# Designing a minibinder for the bacterial ribonuclease P protein

How can a small protein grip a surface crowded with positive charge? On the protein component of bacterial ribonuclease P, the site mixes lysines and arginines with hydrophobic side chains and an exposed strand edge. A binder must compensate for the water it displaces from these polar groups.

Target sequence: MKFLSPMGNRLPRHCRIVKKADFKQAFSKGITRKTKHLKAVIYPTGGEWSRIGLAVSRKVGNAVQRNRLKRRLREIFRLQRDLAPEVRDIIFIPRPGCAALAYETIADEAQSLIAIEIAQRSR

Starting binder, 63 residues: FRPERLAKYFELDGGGSASEVGEIMLSVLKEKRREAGIELDEEELYRAYRAFMRFFFGDFLEE

All structures and effects on binding described here are computed predictions, not measurements. Each design is compared with the current lead, initially the starting binder.

## 1. Y9D

What does Y9D do in the binder's first helix?

Prediction: The ranking is essentially unchanged, and the lead stays. Aspartate replaces tyrosine's packing against target K59 with a salt bridge and keeps the backbone hydrogen bond to target R58. The exchange appears roughly even.

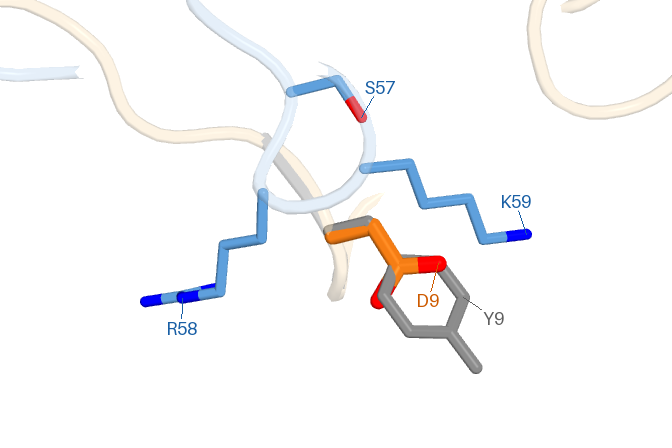
Y9D beside target S57, R58 and K59, with the old side chain gray, the new one orange and target residues blue. In every panel, a dashed line is a polar contact in that particular model; the text counts only contacts that most of the models share.

## 2. D59E

Does lengthening an acidic loop residue through D59E matter?

Prediction: The substitution is predicted to be neutral and is not kept. Glutamate retains the contacts with target R95 and P96 and adds a salt bridge to target K39, perhaps too exposed to contribute much.

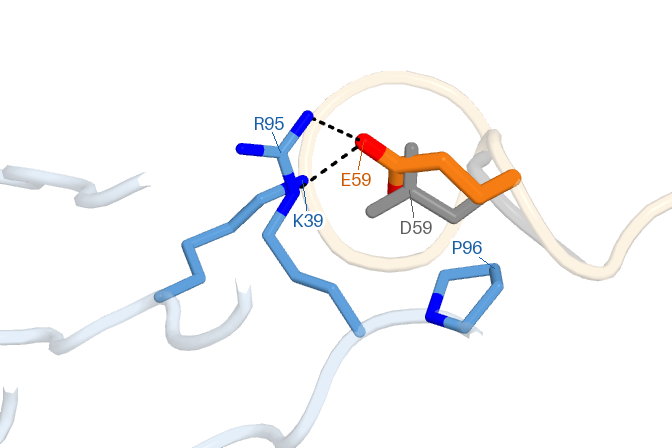
D59E with target K39, R95 and P96.

## 3. V28A

What happens when V28A shrinks a side chain in the second helix?

Prediction: A large predicted gain makes this the current lead. Alanine touches target K24, F27 and S28, just as valine does, while binder I24 now reaches target F23. The smaller residue may let the helix settle more snugly.

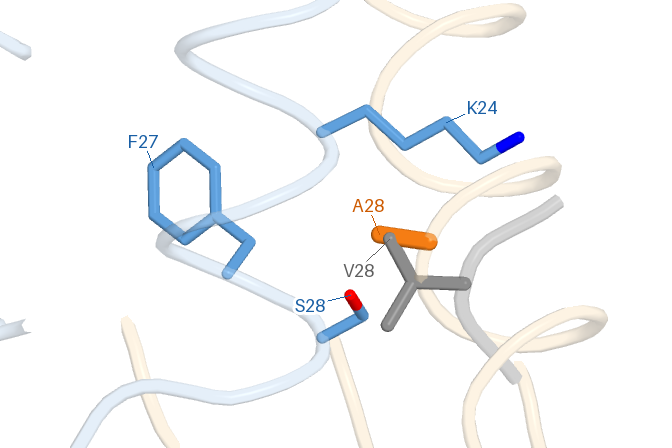
V28A with target K24, F27 and S28.

## 4. G16Y

How does G16Y affect the loop after the binder's strand?

Prediction: The design ranks higher and becomes the current lead. Glycine has no stable target contact, whereas tyrosine rests against target V18, K20 and F23 and hydrogen-bonds to the backbone of V18 and K20. A ring with a polar tip seems suited to this mixed surface.

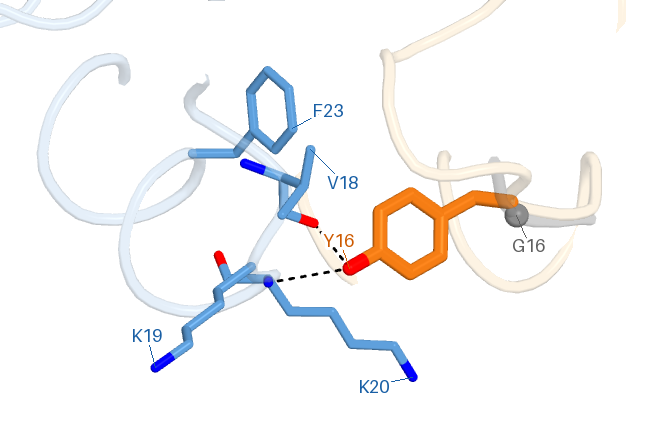
G16Y with target V18, K19, K20 and F23.

## 5. I24K

What follows when I24K adds a charge to the second helix?

Prediction: Predicted affinity is far lower, so isoleucine stays. In the lead it lies against target K20 and F23. The variant cannot be placed reliably, but a positive charge plausibly fits poorly in a hydrophobic contact beside a target lysine.

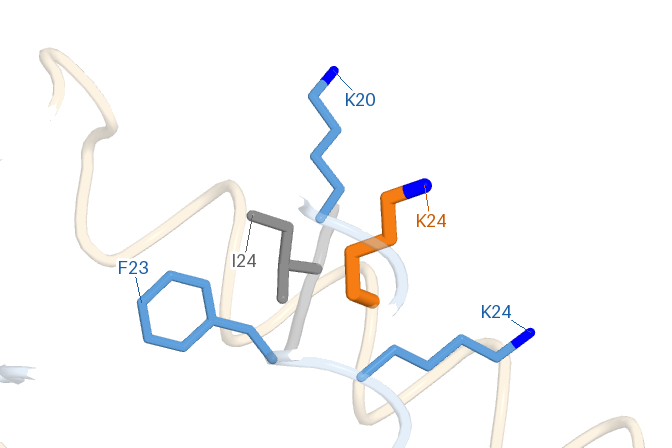
I24K, overlaid on the earlier design's pose, with target K20, F23 and K24.

## 6. L61P

Does stiffening the binder's tail with L61P make a difference?

Prediction: The design ranks about level, and the lead is unchanged. Neither residue holds a steady target contact. Nearby, binder D59 loses its contacts with target R95 and P96 at no apparent net cost.

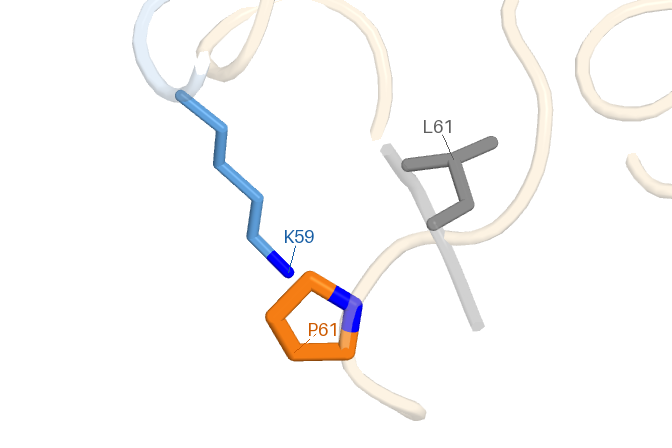
L61P near target K59, with the old binder overlaid on the new pose.

## 7. G58P

What about G58P, which restricts the same tail closer to the third helix?

Prediction: No appreciable change in affinity is expected, and glycine stays. Proline only grazes target K39, where glycine makes no lasting contact, suggesting that flexibility here matters little.

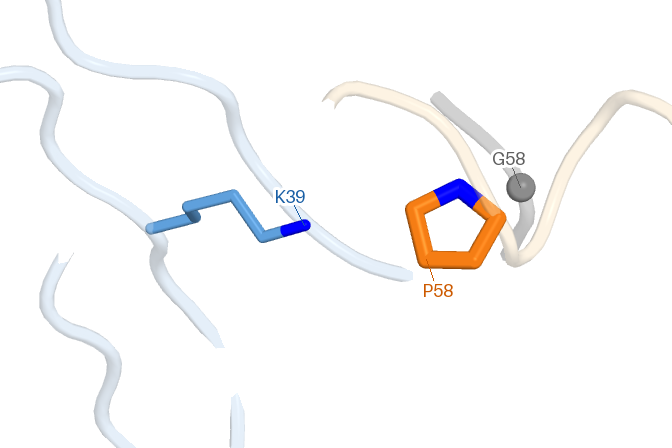
G58P beside target K39.

## 8. F56L

How does the third helix respond when F56L removes an aromatic ring?

Prediction: The predicted effect is neutral, and the lead stands. Leucine keeps the packing against target F27 and the backbone hydrogen bond to target K39, but no longer reaches target V41 and I93. A smaller hydrophobic residue apparently suffices.

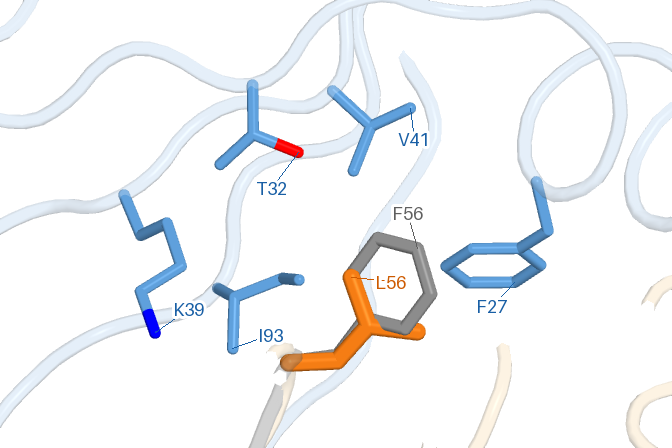
F56L with target F27, T32, K39, V41 and I93.

## 9. L12Y+Y16E

What does L12Y+Y16E do to the strand and following loop?

Prediction: The pair brings a large predicted loss and is dropped. Y12 meets target F23, F27 and A55, as leucine does. E16 merely brushes target V18 and K20, losing tyrosine's hydrogen bonds and its contact with target F23. That loss is a plausible cause, but crowding at binder position 12 could contribute, since neither substitution is tested alone.

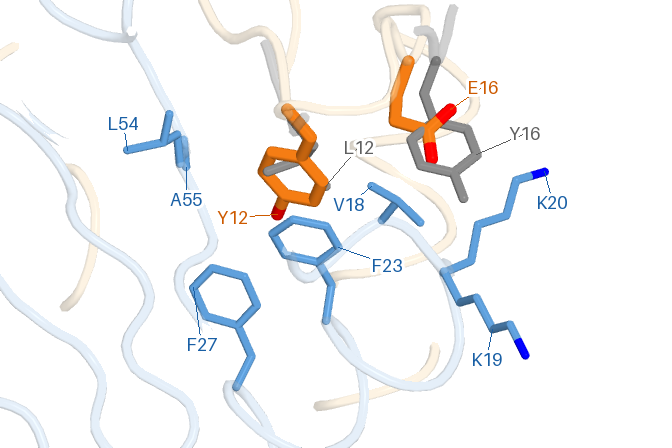
L12Y+Y16E with target V18, K20, F23, F27 and A55.

## 10. F60S

What results when F60S makes a tail residue small and polar?

Prediction: Predicted affinity is about the same, and phenylalanine stays. Its ring lies against target S57, K59, V60, R95 and P96, a patch that serine only skims. The contacts do not explain why this costs so little.

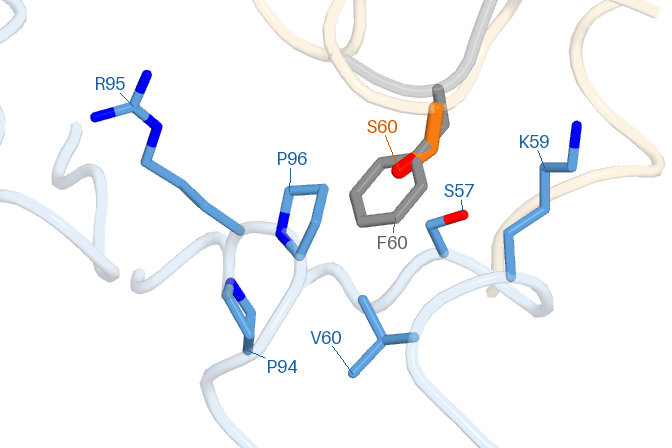
F60S with target S57, K59, V60, R95 and P96.

## 11. D59Y

Does exchanging charge for a ring through D59Y alter the ranking?

Prediction: It hardly moves, and the lead remains. Tyrosine gives up the salt bridge to target R95 and leans against both R95 and P96. With aspartate, glutamate and tyrosine ranking alike, this position appears permissive.

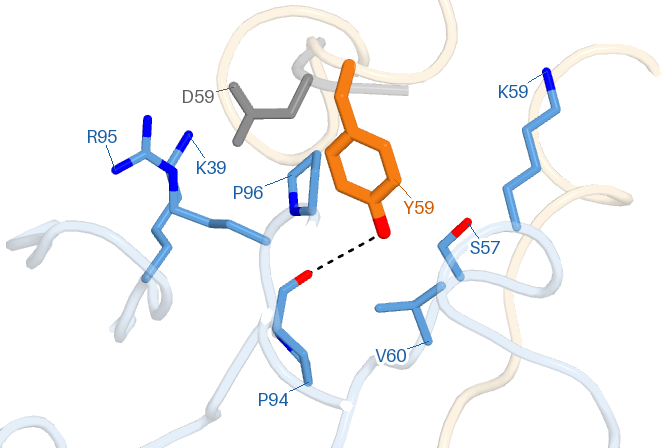
D59Y with target residues including K39, R95 and P96.

## 12. D13W

What is the effect of D13W, just past the binder's strand?

Prediction: This design is expected to be a weaker binder and is set aside. Tryptophan keeps the backbone hydrogen bond to target L54 and adds packing against target R16, I52 and G53, but loses the salt bridge to target R74. Charge pairing may be worth more here than added surface.

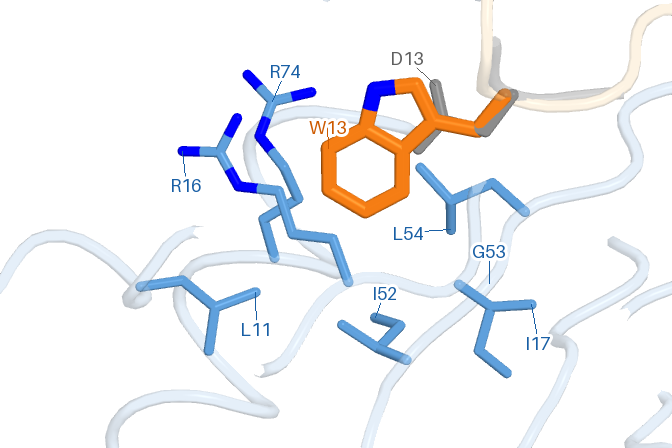
D13W with target R16, I52, G53, L54 and R74.

## 13. F10V

How does F10V fare within the strand itself?

Prediction: It is predicted to be beneficial and joins the current lead. Phenylalanine rests on target S57, while valine makes only glancing contact with target V56 and S57, so contacts do not explain the gain. Valine's preference for strand geometry may steady the pairing with the target.

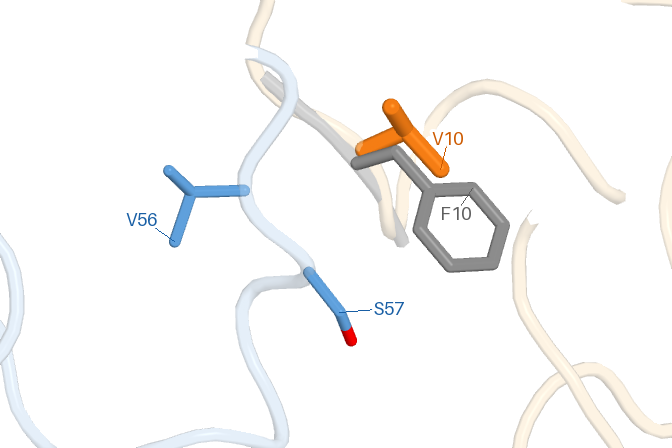
F10V with target V56 and S57.

## 14. F60L

What changes when F60L puts an aliphatic residue in the tail?

Prediction: The design ranks alongside the lead and is not kept. Leucine preserves packing against target S57 and K59 and reaches target P96, while the backbone hydrogen bond to K59 disappears. As with serine, side-chain identity seems unimportant here.

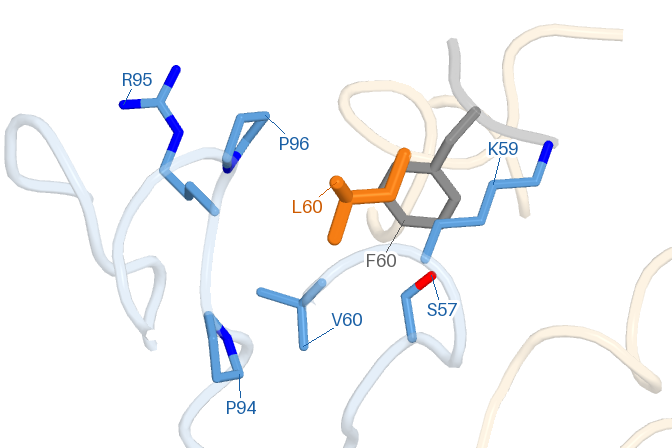
F60L with target residues including S57, K59 and P96.

## 15. I24W

What happens when I24W enlarges a hydrophobic residue in the second helix?

Prediction: The design ranks far lower, and isoleucine stays. Tryptophan touches target K20 but loses target F23. Binder L12 also parts from target F27, and binder E20 from target K20. Together with I24K, this suggests a space suited to a compact, nonpolar side chain.

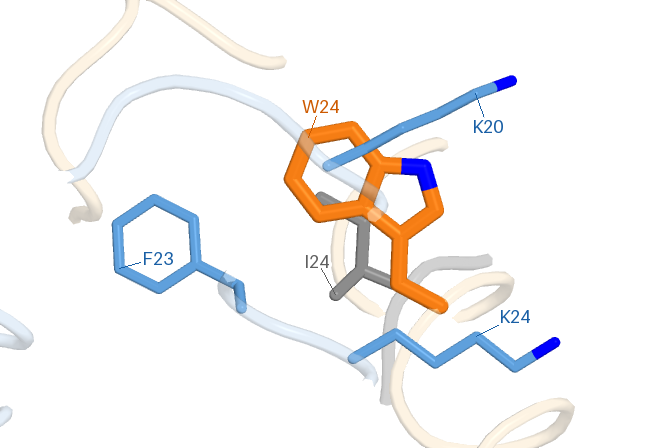
I24W with target K20, F23 and K24.

## 16. R33L+L61P

How does R33L+L61P, in the second helix and tail, compare?

Prediction: A predicted gain makes this the current lead. Neither position steadily contacts the target before or after. Elsewhere, binder F57 and D59 gain backbone hydrogen bonds to target K59 while some other contacts lapse, so the effect is probably indirect. L61P alone is neutral in an earlier lead, which hints at R33L or the combination, but R33L is never isolated.

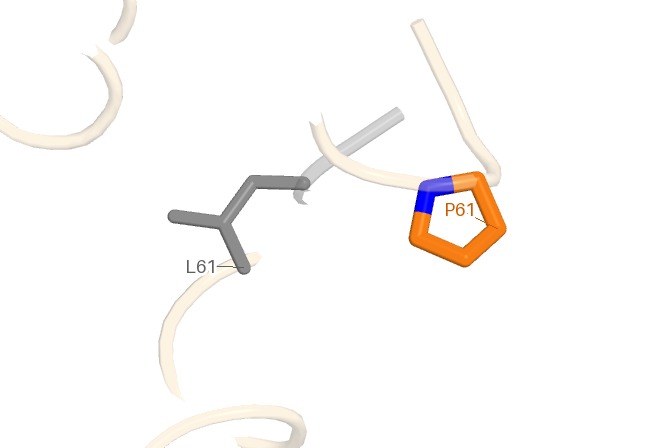
L61P, with the old binder overlaid on the new pose and no target residue close enough to draw.

## What this target wants from a binder

The best design overall carries F10V+G16Y+V28A+R33L+L61P. It ranks far higher than the start, with a confidently predicted interface.

Final sequence: FRPERLAKYVELDGGYSASEVGEIMLSALKEKLREAGIELDEEELYRAYRAFMRFFFGDFPEE

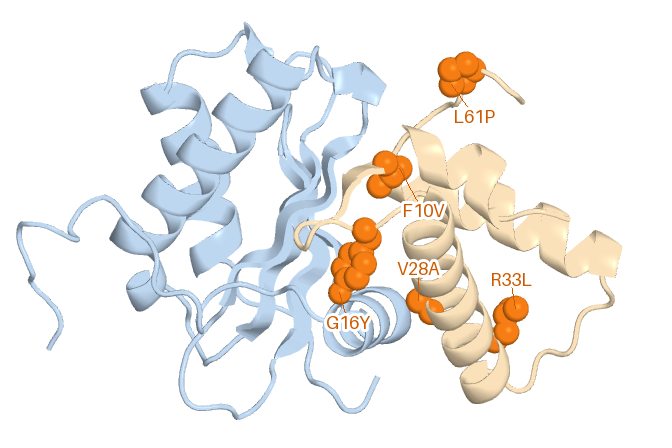
The final complex, with the target pale blue, the binder pale orange and side chains that differ from the start as orange spheres.

The predictions favor a binder that pairs its backbone with target L54, V56 and R58, with valine preferred over phenylalanine at binder position 10. Acidic residues along this segment meet the target's positive charges: binder E11 pairs with target R58, R66 and K70, and binder D13 with target R74.

Target F23 and F27 form the hydrophobic center, covered by binder L12, I24, M25 and the third helix's phenylalanines, although leucine also serves at position 56. Around this center, the predictions favor tyrosine at binder position 16, compact isoleucine at 24 and small alanine at 28.

They disfavor lysine or tryptophan at binder position 24, tryptophan at 13, and L12Y+Y16E. Single substitutions at binder positions 58–61 change little, and an extra peripheral salt bridge brings no clear predicted gain.